# Redesigning an Antibody Fv Against a Lactococcin 972 Family Bacteriocin

The target is a Lactococcin 972 family bacteriocin from Cellulomonadaceae; the sequence may be one domain of it.

Target sequence: MVWGAAGAANATITSPGGGTWDSGASAKLVWSDYHHPSKTHRSSVVGEIYYTSDWTAPGLWSYAATYAKLSGNKAYWDVK

Starting antibody, heavy and light chains: VH: EVKLVESGGGLVKPGGSLKLSCAASGFTLSNYGLSWVRQTADKRLEWVASIFPQNLIDYSGSVKGRFTISRDIARNILYLQMSSLRSEDTAMYYCARSTYHRFELEHWGQGTLVTVSS VL: DVVVTQTPLSLPVSLGDQASISCRSSEVVVSENGNIFLEWYLQKPGQSPKLLIYKASNRAPGVPDRFSGSGSGTDFTLKISRVEAEDLGVYYCFDSLNVEWKFGGGTKLEIK

Computed backbone of the complex, before any changes:
């Protein structure tokens, strides 16, 4: 399992692991949306709860979100 | 093309209830943030409620406990169930869409008018 | 409680003028990492609002480059370099960072 760390909550688009990663947080939500063109992948978040998306086929977006905490929100991506 | 059409507005007495609908086309509701925003006669805009992917929901303090946002994914319809209506709830009600979990309201419907009056 | 204040409330202009609209929030709308959660919307007469600017300074798709947004912290500005007839209407700023999302009170851009 490859585990990418986003740490503090931000609204950010980056390209980790060969994919495209849209992650962030506001006062309402923490989210992790990830797309990979050729590999099976998933997204995870830590906010009020821990939530992990299903493994998602290449070419589709995986989505993960939950209610944000005041601090300690985290977003992750993972590629098989 | 993205399209949002509100319906269900009308005249209602204080304390009454009304259910608004927002029919969406050109996209699948489950992947977007969806919001209700209202505009009063003095042209002020007020955020009312939002629903996001994974059924994450939030309400403005002015409507929390009285209004319920929901959606029917199969029919691609967003709802706002309004209860315990007050005169200050009189407004044009818009539904609006944001991309994914982002909060920018990219697309708006035409609105439906709710009048709360005795 | 967050208060978002726009000035002026009414802005009469001649076509071709430069216009400037201010938005002030009682709470910071910039996250610790510098991300800005402030948008501008335009509502033309008889229409619903339409997104104009997001993250304080980014134009939405199809918005002409005569529109520019700037600001940080609590103070933000929308400028129109040469007003055209299609720009007339009411402009709203919007704070989407804080727990209660708030619109400014609106600025009506109109012909004098």
């Amino acid at each position: 399992m490859v585990w990418g760390a986003a740490g503090a909550a931000n609204a950010t688009i980056t390209s980790p692991g060969g994919g495209t990663w849209d992650s962030g947080a506001s006062a309402k939500l923490v989210w992790s949306d990830y797309h990979h063109p050729s590999k099976t992948h998933r997204s995870s978040v830590v906010g009020e709860i821990y939530y992990t998306s299903d493994w998602t086929a290449p070419g589709l977006w995986s989505y993960a979100a939950t209610y944000a905490k005041l601090s300690g929100n985290k977003a992750y991506w993972d590629v098989k | 093309e993205v399209k949002l059409v509100e319906s269900g507005g009308g005249l209602v007495k204080p304390g009454g209830s009304l259910k608004l609908s927002c029919a969406a086309s050109g996209f699948t509701l489950s992947n977007y943030g969806l919001s209700w925003v209202r505009q009063t006669a003095d042209k002020r805009l007020e955020w009312v409620a939002s629903i996001f992917p994974q059924n994450l929901i939030d309400y403005s303090g002015s409507v929390k406990g009285r209004f319920t946002i929901s959606r029917d994914i199969a029919r691609n319809i967003l709802y706002l169930q309004m209860s315990s209506l007050r005169s200050e709830d009189t407004a044009m009600y818009y539904c609006a869409r944001s991309t994914y979990h982002r909060f920018e309201l990219e697309h708006w419907g035409q609105g439906t008018l709710v009048t709360v009056s005795s | 409680d967050v208060v978002v204040t726009q000035t002026p409330l009414s802005l009469p202009v001649s076509l071709g003028d430069q216009a400037s609209i201010s938005c002030r929030s009682s709470e910071v709308v910039v996250s610790e990492n510098g991300n800005i959660f402030l948008e501008w919307y335009l509502q033309k007469p008889g229409q619903s609002p339409k997104l104009l600017i997001y993250k304080a300074s980014n134009r939405a798709p199809g918005v002409p480059d005569r529109f520019s947004g700037s600001g940080s912290g609590t103070d933000f500005t929308l400028k129109i370099s040469r007003v055209e007839a299609e720009d007339l209407g009411v402009y709203y700023c919007f704070d989407s960072l804080n727990v209660e999302w708030k619109f400014g009170g609106g600025t009506k851009l109109e012909i004098k």

Every structure and every effect on binding reported here is computed, and none has been measured in an experiment. Residues are numbered sequentially along each chain shown.

## Light-chain Phe37 to Leu

Light-chain Phe37 sits in CDR-L1, where its ring packs against the target's Ser26. The replacement keeps a nonpolar side chain but removes the ring.

For Phe37 to Leu, predicted binding to the target is higher, and the variant becomes the current lead. Leu37 still packs against Ser26, while heavy-chain His101 gains packing on the target's Tyr63. A smaller nonpolar side chain may simply suit the small serine better than a bulky ring.

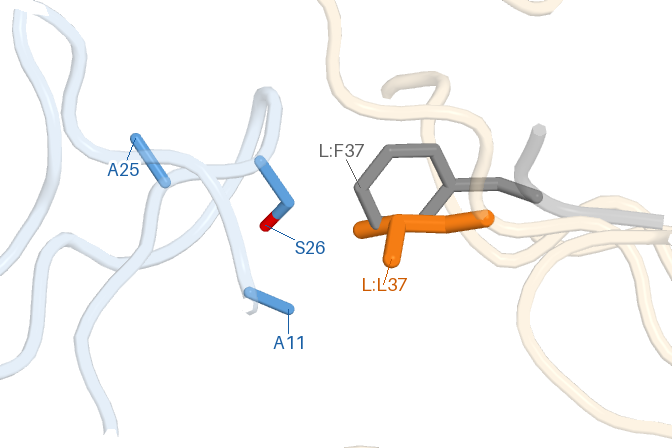
Light-chain Phe37 to Leu, with the old side chain in gray, the new one in orange and the target's Ala11, Ala25 and Ser26 in blue. Throughout, dashed lines are the polar contacts of just the one model drawn; the description keeps to bonds found in a majority of the models.

## Heavy-chain Phe52 to Asp and Gln54 to Trp

Both residues lie in CDR-H2. Phe52 packs on the target's Leu29. Gln54 packs on Tyr51 and Ala65, and its side chain hydrogen-bonds to the backbone of Ala65.

After Phe52 to Asp and Gln54 to Trp, the binder is predicted to bind much more loosely, so the current lead stays. The model cannot place this variant reliably, and its new contacts cannot be read. One plausible cost is the negative charge of Asp52 where a nonpolar ring had met nonpolar Leu29, but the two replacements are not separated.

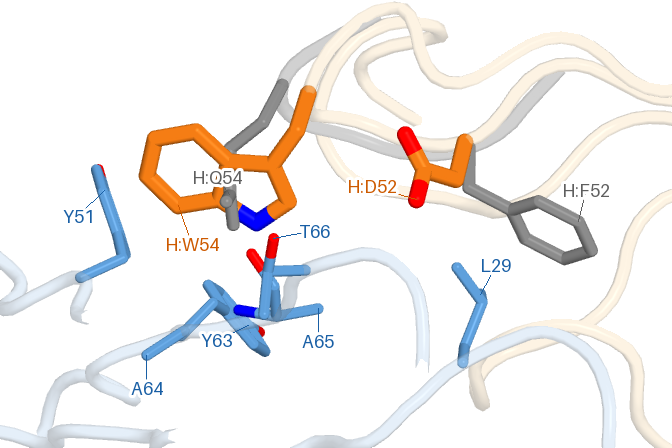
Heavy-chain Phe52 to Asp and Gln54 to Trp, laid onto the earlier design's pose, near the target's Leu29, Tyr51, Tyr63, Ala64, Ala65 and Thr66.

## Heavy-chain Leu56 to Tyr and light-chain Trp101 to Ile

Leu56, in CDR-H2, packs across the target's Leu29, Ala65, Thr66 and Tyr67. Light-chain Trp101, in CDR-L3, packs on Lys28.

In comparison to the current lead, the binder carrying both replacements shows a predicted loss of affinity for the target, and it is not carried forward. Tyr56 keeps all four of leucine's contacts and adds a side-chain hydrogen bond to the backbone of Ala65. Ile101, however, has no steady contact, and heavy-chain Gln54 loses both its packing on Tyr51 and its hydrogen bond to Ala65. The lost aromatic surface over Lys28 may contribute, though the pair cannot be untangled.

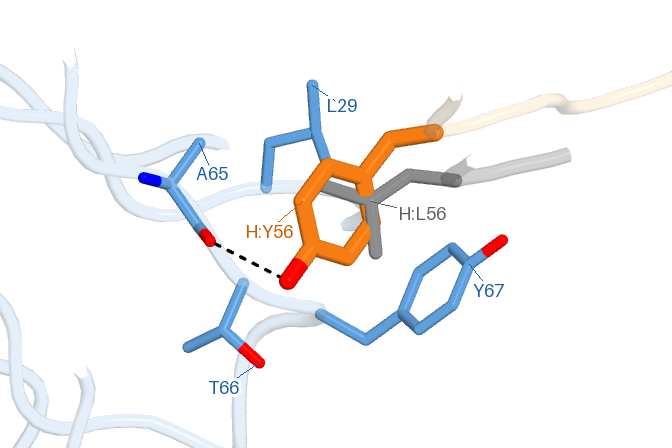
Heavy-chain Leu56 to Tyr, beside the target's Leu29, Ala65, Thr66 and Tyr67.

## Heavy-chain Tyr100 to Phe and light-chain Val29 to Ile

Tyr100, in CDR-H3, packs on the target's Trp61 and Tyr63 and hydrogen-bonds to Trp61. Light-chain Val29, in CDR-L1, makes no steady contact.

Next to the current lead, the variant with both replacements is predicted to bind the target better, and it takes over as the lead. Phe100 gives up the hydrogen bond but keeps its packing on Trp61 and Tyr63 and adds packing on Asp33. Ile29 remains without steady contact, while light-chain Glu32 gains a hydrogen bond to Asn73. The retained ring fits the two aromatic target residues, which may explain why losing the hydroxyl is tolerated; it does not prove which edit helps.

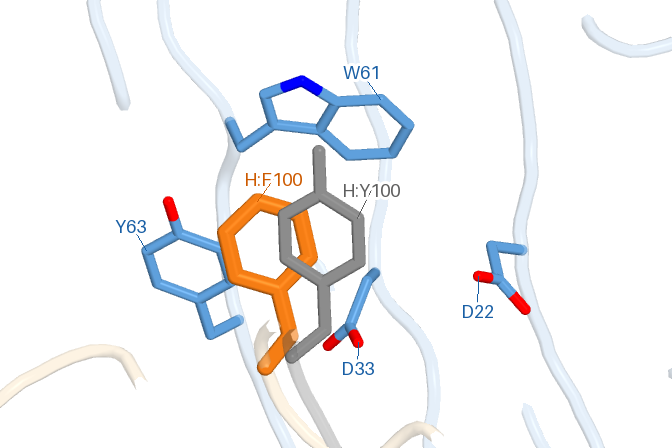
Heavy-chain Tyr100 to Phe, near the target's Asp22, Asp33, Trp61 and Tyr63.

## Heavy-chain Asn55 to Arg, Leu56 to Trp and Phe100 to Val

Asn55, in CDR-H2, only grazes the target's Tyr67. Its neighbor Leu56 covers Leu29, Ala65, Thr66 and Tyr67, and Phe100 in CDR-H3 packs on Asp33, Trp61 and Tyr63.

The triple variant shows strongly reduced predicted binding to the target, and the current lead is unchanged. No trustworthy placement emerges for the new side chains. Valine may be too short to cover the surface that Phe100 covers, but any of the three replacements could be responsible.

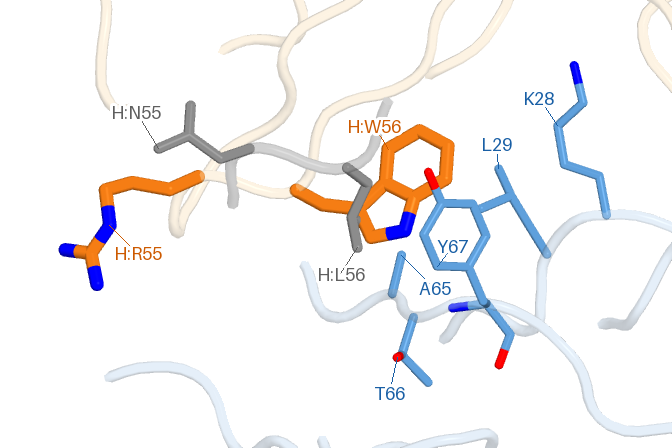
Heavy-chain Asn55 to Arg and Leu56 to Trp, around the target's Lys28, Leu29, Ala65, Thr66 and Tyr67.

## Heavy-chain Leu56 to Gln

This variant changes position 56 alone. Leu56 again packs on the target's Leu29, Ala65, Thr66 and Tyr67.

For Leu56 to Gln, predicted binding to the target is lower, and leucine stays. Gln56 touches the same four residues and adds a side-chain hydrogen bond to the backbone of Ala65, while nearby Gln54 loses its packing on Ala65. The likely lesson is that an extra hydrogen bond does not repay putting a polar side chain where a nonpolar one sits against Leu29.

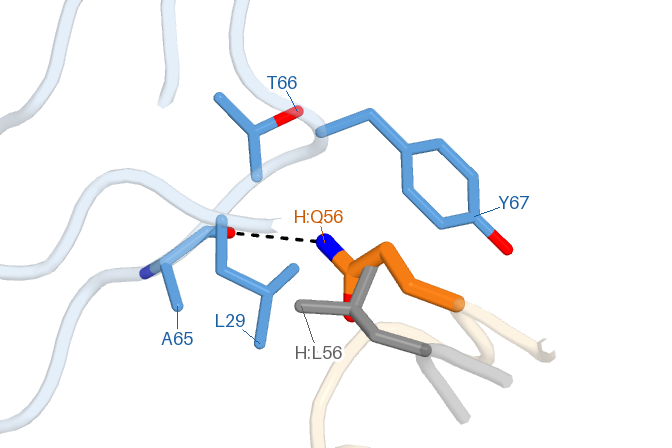
Heavy-chain Leu56 to Gln, against the target's Leu29, Ala65, Thr66 and Tyr67.

## Heavy-chain Phe52 to Tyr and Leu56 to Val

Phe52 and Leu56 share the target's Leu29 from CDR-H2, and Leu56 also reaches Ala65, Thr66 and Tyr67. The replacements add a hydroxyl at 52 and shorten the side chain at 56.

After Phe52 to Tyr and Leu56 to Val, the binder is expected to bind much more loosely, and the variant is dropped. Its pose is too uncertain to show what the new residues touch. Valine may be too short to fill leucine's place, but the hydroxyl at 52 could matter as well.

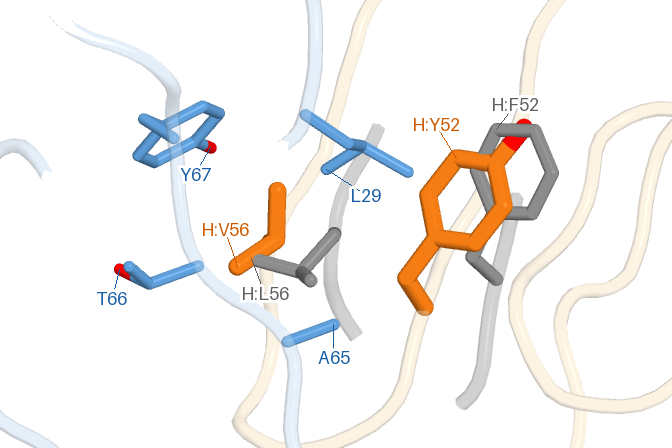
Heavy-chain Phe52 to Tyr and Leu56 to Val, by the target's Leu29, Ala65, Thr66 and Tyr67.

## Heavy-chain Asn31 to Asp and Phe100 to Arg, with light-chain Asn35 to Gln

Asn31, in CDR-H1, packs on the target's Tyr63. Phe100 packs on Asp33, Trp61 and Tyr63. Light-chain Asn35, in CDR-L1, hydrogen-bonds through its side chain to the backbone of Ser23.

In comparison to the current lead, the binder carrying these three replacements shows a predicted gain in affinity for the target, and it becomes the new lead. Asp31 has no steady contact, Arg100 keeps only the packing on Tyr63, and Gln35 lightly brushes several residues, including Ala9, Ala11 and Trp31. Elsewhere, heavy-chain Arg102 gains packing on Trp31, but Phe103 loses Ser26 and Leu29. These contacts do not explain the gain; a positive charge at 100, close to acidic Asp33, is one possible contributor.

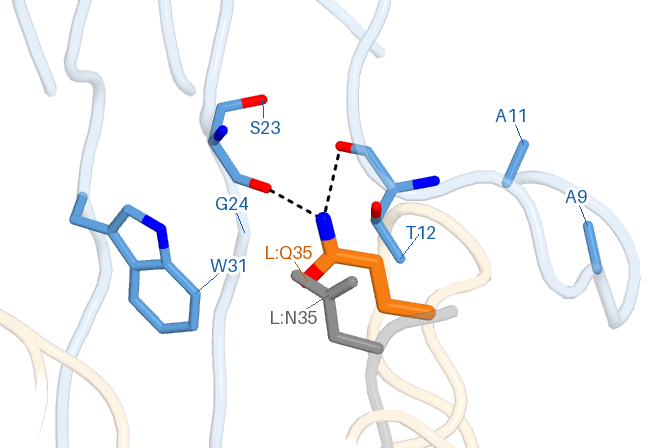
Light-chain Asn35 to Gln, near the target's Ala9, Ala11, Thr12, Ser23, Gly24 and Trp31.

## Heavy-chain His101 to Thr

His101, in CDR-H3, packs on the target's Trp31 and hydrogen-bonds to Asp33. Threonine is smaller and has no ring, but it can still form hydrogen bonds.

Next to the current lead, the His101 to Thr variant is predicted to bind the target worse, so histidine remains. Thr101 keeps the Trp31 packing and the Asp33 hydrogen bond, and it adds packing on Asp33 and Ala65. In the light chain, Asn33 loses packing on Trp3 and Ile36 loses packing on Ala9. The contacts at 101 itself do not explain the result.

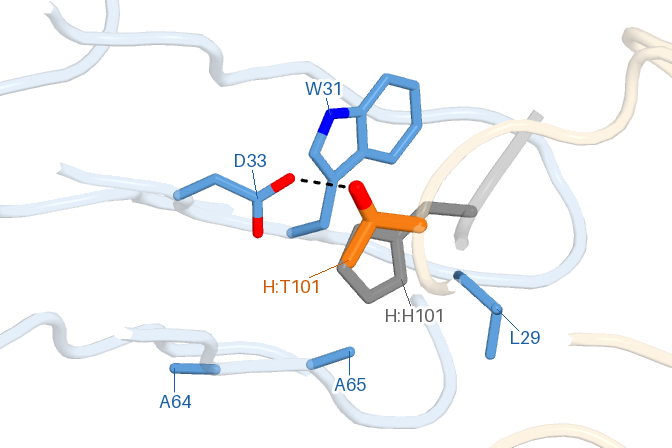
Heavy-chain His101 to Thr, beside the target's Leu29, Trp31, Asp33, Ala64 and Ala65.

## Heavy-chain Leu56 to Glu

Position 56 again changes alone, from the leucine that packs on the target's Leu29, Ala65, Thr66 and Tyr67 to an acidic residue.

The Leu56 to Glu variant shows strongly reduced predicted binding to the target, and it is not kept. Glu56 holds on to Leu29 and Tyr67 but loses Ala65 and Thr66. A negative charge is probably a poor match for a spot where leucine packs against another leucine.

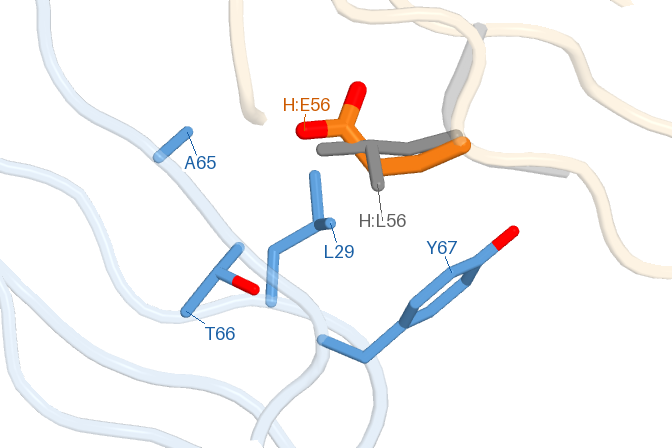
Heavy-chain Leu56 to Glu, against the target's Leu29, Ala65, Thr66 and Tyr67.

## Heavy-chain Gln54 to Ile

Gln54 packs on the target's Tyr51 and Ala65, and its side chain hydrogen-bonds to the backbone of Ala65. Isoleucine is nonpolar and cannot make that bond.

For Gln54 to Ile, predicted binding to the target is far lower, and glutamine stays in the lead. Ile54 packs on Ala65 and Thr66 but loses Tyr51 as well as the hydrogen bond. The missing polar contact with Ala65 is the likeliest cost.

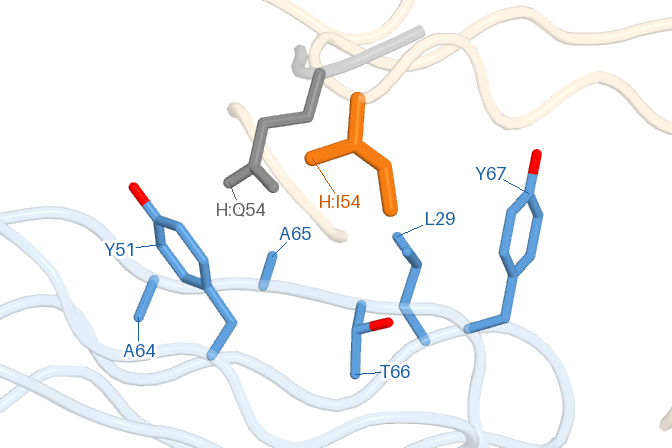
Heavy-chain Gln54 to Ile, near the target's Leu29, Tyr51, Ala64, Ala65, Thr66 and Tyr67.

## Heavy-chain Gln54 to Asn and Thr99 to Pro

Asparagine keeps the amide of Gln54 on a shorter side chain, at the site that contacts the target's Tyr51 and Ala65. Thr99, in CDR-H3, has no steady contact.

After Gln54 to Asn and Thr99 to Pro, the binder is predicted to bind more loosely, and the lead is unchanged. Asn54 makes no steady contact here, and neither does Pro99. His101 gains packing on Ala65, and Phe103 gains Ser26 and Leu29, evidently without compensating. The loss of the hydrogen bond from position 54 may matter, but proline's share is unknown.

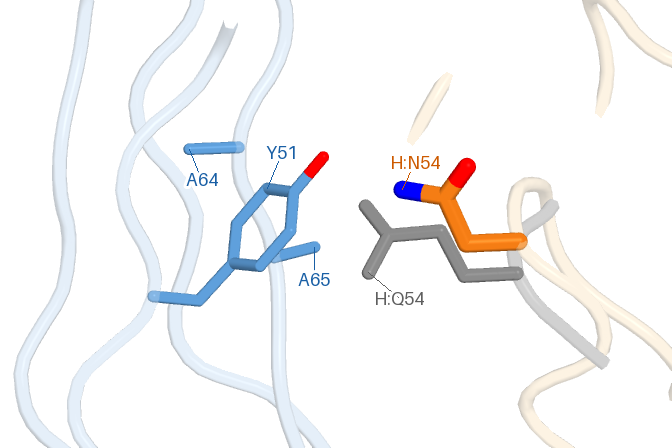
Heavy-chain Gln54 to Asn, by the target's Tyr51, Ala64 and Ala65.

## Light-chain Ser31 to Asp, Ser96 to Lys and Leu97 to Phe

Ser31, in CDR-L1, lightly touches the target's Ala25, and Ser96, in CDR-L3, does the same to Ser26. Leu97 packs on Ser26 and shares a backbone-to-backbone hydrogen bond with Ala27.

In comparison to the current lead, the binder carrying the three replacements shows a large predicted loss of affinity for the target, and none is retained. Asp31 still only grazes Ala25, Lys96 has no steady contact, and Phe97 keeps the backbone bond but not the Ser26 packing. Phenylalanine's bulk may fit poorly beside Ser26, although the new charges are equally open to suspicion.

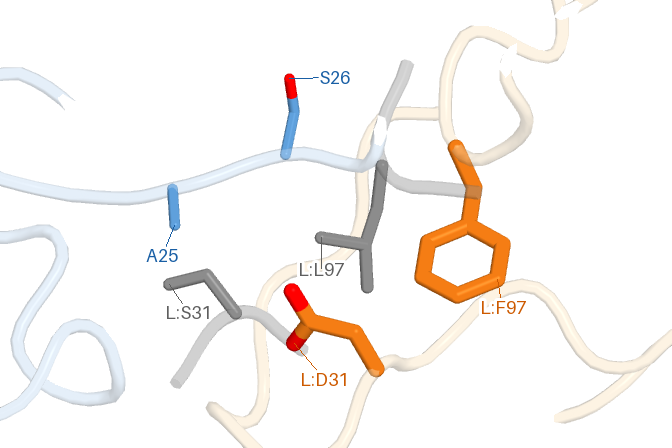
Light-chain Ser31 to Asp and Leu97 to Phe, near the target's Ala25 and Ser26.

## Heavy-chain Asn55 to Gly, with light-chain Leu37 to Phe and Trp101 to Tyr

Asn55 grazes the target's Tyr67, light-chain Leu37 packs on Ser26, and light-chain Trp101 packs on Lys28. The change at 37 restores the starting residue.

Next to the current lead, this triple variant is predicted to bind the target far worse, and it is set aside. Gly55 has no steady contact, Phe37 packs on Ser26 as leucine does, and Tyr101 only skims Ser26 and Lys28. Heavy-chain Trp47 also loses Lys28, and Gln54 loses its hydrogen bond to Ala65. Weaker aromatic cover over Lys28 may be part of the cause, but no single edit is isolated.

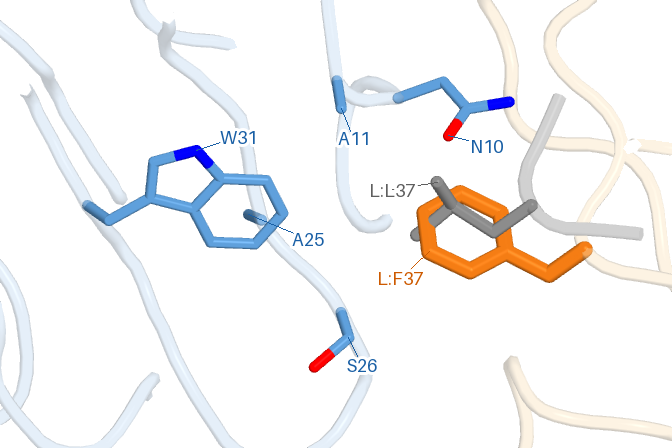
Light-chain Leu37 to Phe, around the target's Asn10, Ala11, Ala25, Ser26 and Trp31.

## Heavy-chain Gly33 to Ser and Gln54 to Asn, with light-chain Leu97 to Gln

Gly33, in CDR-H1, has no steady contact. Gln54 packs on the target's Tyr51 and Ala65 and hydrogen-bonds to the backbone of Ala65. Light-chain Leu97 packs on Ser26 and pairs with Ala27 through the backbone.

The triple variant shows improved predicted binding to the target and becomes the current lead. Asn54 this time keeps the hydrogen bond to Ala65, though not the packing. Gln97 keeps only the backbone bond, and Ser33 makes no steady contact. Elsewhere, Asp31 packs on Tyr63 and Arg100 forms a salt bridge with Asp22. That pairing of opposite charges may help, but the credit belongs to the set.

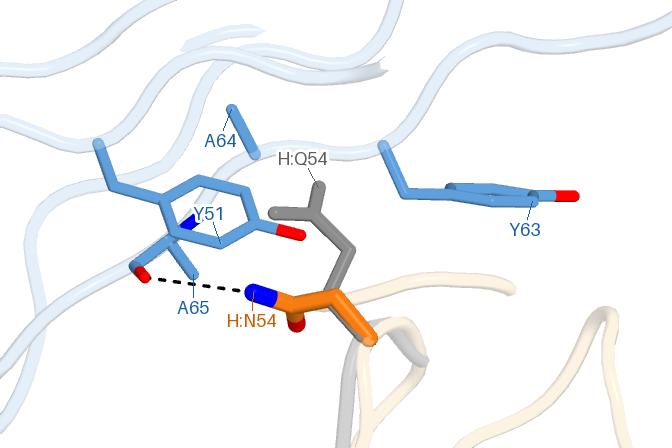
Heavy-chain Gln54 to Asn, with the old binder laid onto the new pose, near the target's Tyr51, Tyr63, Ala64 and Ala65.

## Heavy-chain Asn55 to Gly, Thr99 to Pro and His101 to Thr

Asn55 and Thr99 make no steady contact in this lead. His101 packs on the target's Trp31, Asp33, Tyr63 and Ala65 and hydrogen-bonds to Asp33.

For these three replacements together, predicted binding to the target is higher, and the variant becomes the current lead. Thr101 keeps Trp31 and hydrogen-bonds to Asp33 through both side chain and backbone, but it loses the other packing. Gly55 and Pro99 still touch nothing steadily, and Phe103 loses Ser26. The contacts do not explain the gain, which also suggests that Thr101 can be accepted in a changed setting.

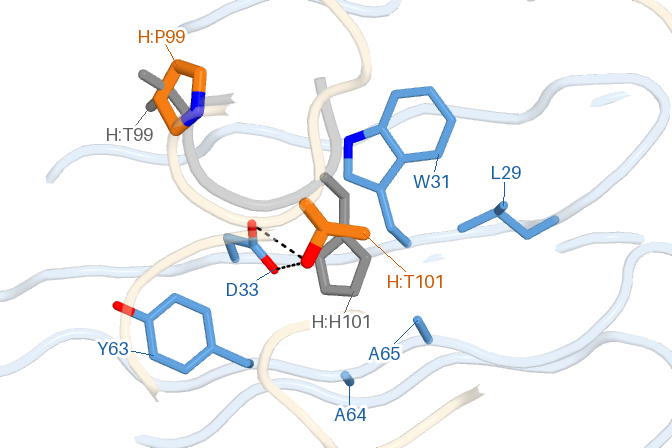
Heavy-chain Thr99 to Pro and His101 to Thr, near the target's Leu29, Trp31, Asp33, Tyr63, Ala64 and Ala65.

## Light-chain Val99 to Asp

Val99, in CDR-L3, packs on the target's Ala27, and its backbone hydrogen-bonds to Lys28. Aspartate brings a negative charge.

After Val99 to Asp, the binder is predicted to bind about as before, and valine stays in the lead. Asp99 keeps the backbone bond to Lys28 but loses the Ala27 packing, and light-chain Gln35 loses Trp31. The preserved backbone bond may be why the change is tolerated.

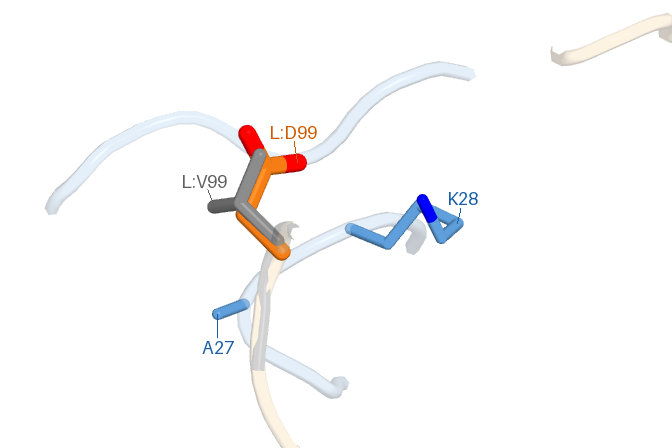
Light-chain Val99 to Asp, beside the target's Ala27 and Lys28.

## The best design

The best design overall is the lead carrying heavy-chain Gly55, Pro99 and Thr101. It is predicted to bind far better than the starting antibody.

Final antibody, heavy and light chains: VH: EVKLVESGGGLVKPGGSLKLSCAASGFTLSDYSLSWVRQTADKRLEWVASIFPNGLIDYSGSVKGRFTISRDIARNILYLQMSSLRSEDTAMYYCARSPRTRFELEHWGQGTLVTVSS VL: DVVVTQTPLSLPVSLGDQASISCRSSEVIVSENGQILLEWYLQKPGQSPKLLIYKASNRAPGVPDRFSGSGSGTDFTLKISRVEAEDLGVYYCFDSQNVEWKFGGGTKLEIK

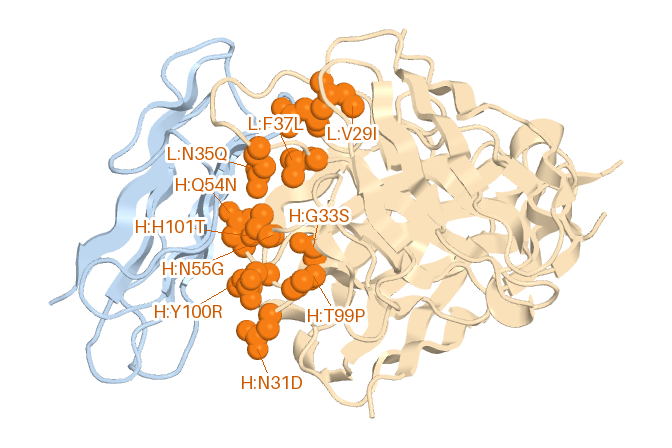
The whole final complex, with the target in pale blue, the binder in pale orange and the side chains that differ from the start as orange spheres.

## What this target wants from a binder

The predictions favor a nonpolar, leucine-sized side chain at heavy-chain 56, packed over the target's Leu29, Ala65, Thr66 and Tyr67. Gln and Glu are each predicted to be worse there alone, and Tyr, Trp and Val appear only in combinations predicted to be worse. Heavy-chain Phe52 also seems to belong against Leu29, although its replacements were never tried alone.

At heavy-chain 54 the predictions favor a polar side chain that reaches the backbone of Ala65. Gln does this, and Asn can in the right setting; Ile, tried alone, is one to avoid.

In CDR-H3, position 100 accepts an aromatic residue against Trp61 and Tyr63, or an arginine that can also pair with Asp22; valine appears only in a combination predicted to be much weaker. Position 101 should keep its hydrogen bond to Asp33, but whether His or Thr is preferred seems to depend on the surrounding residues. Heavy-chain Asp58 and Arg102, in salt bridges with Lys28 and Asp22, look worth preserving, although neither was varied.

In the light chain, the predictions favor Leu over Phe at 37 and a tryptophan at 101 over Lys28, the latter judged only from combined edits. Positions 97 and 99 contribute backbone hydrogen bonds to Ala27 and Lys28, so their side chains seem freer to change, though Phe97 appears in a combination predicted to be much weaker. Above all, a replacement is best judged in its setting, since Asn54 and Thr101 each appear in variants predicted to be weaker and in others predicted to be stronger.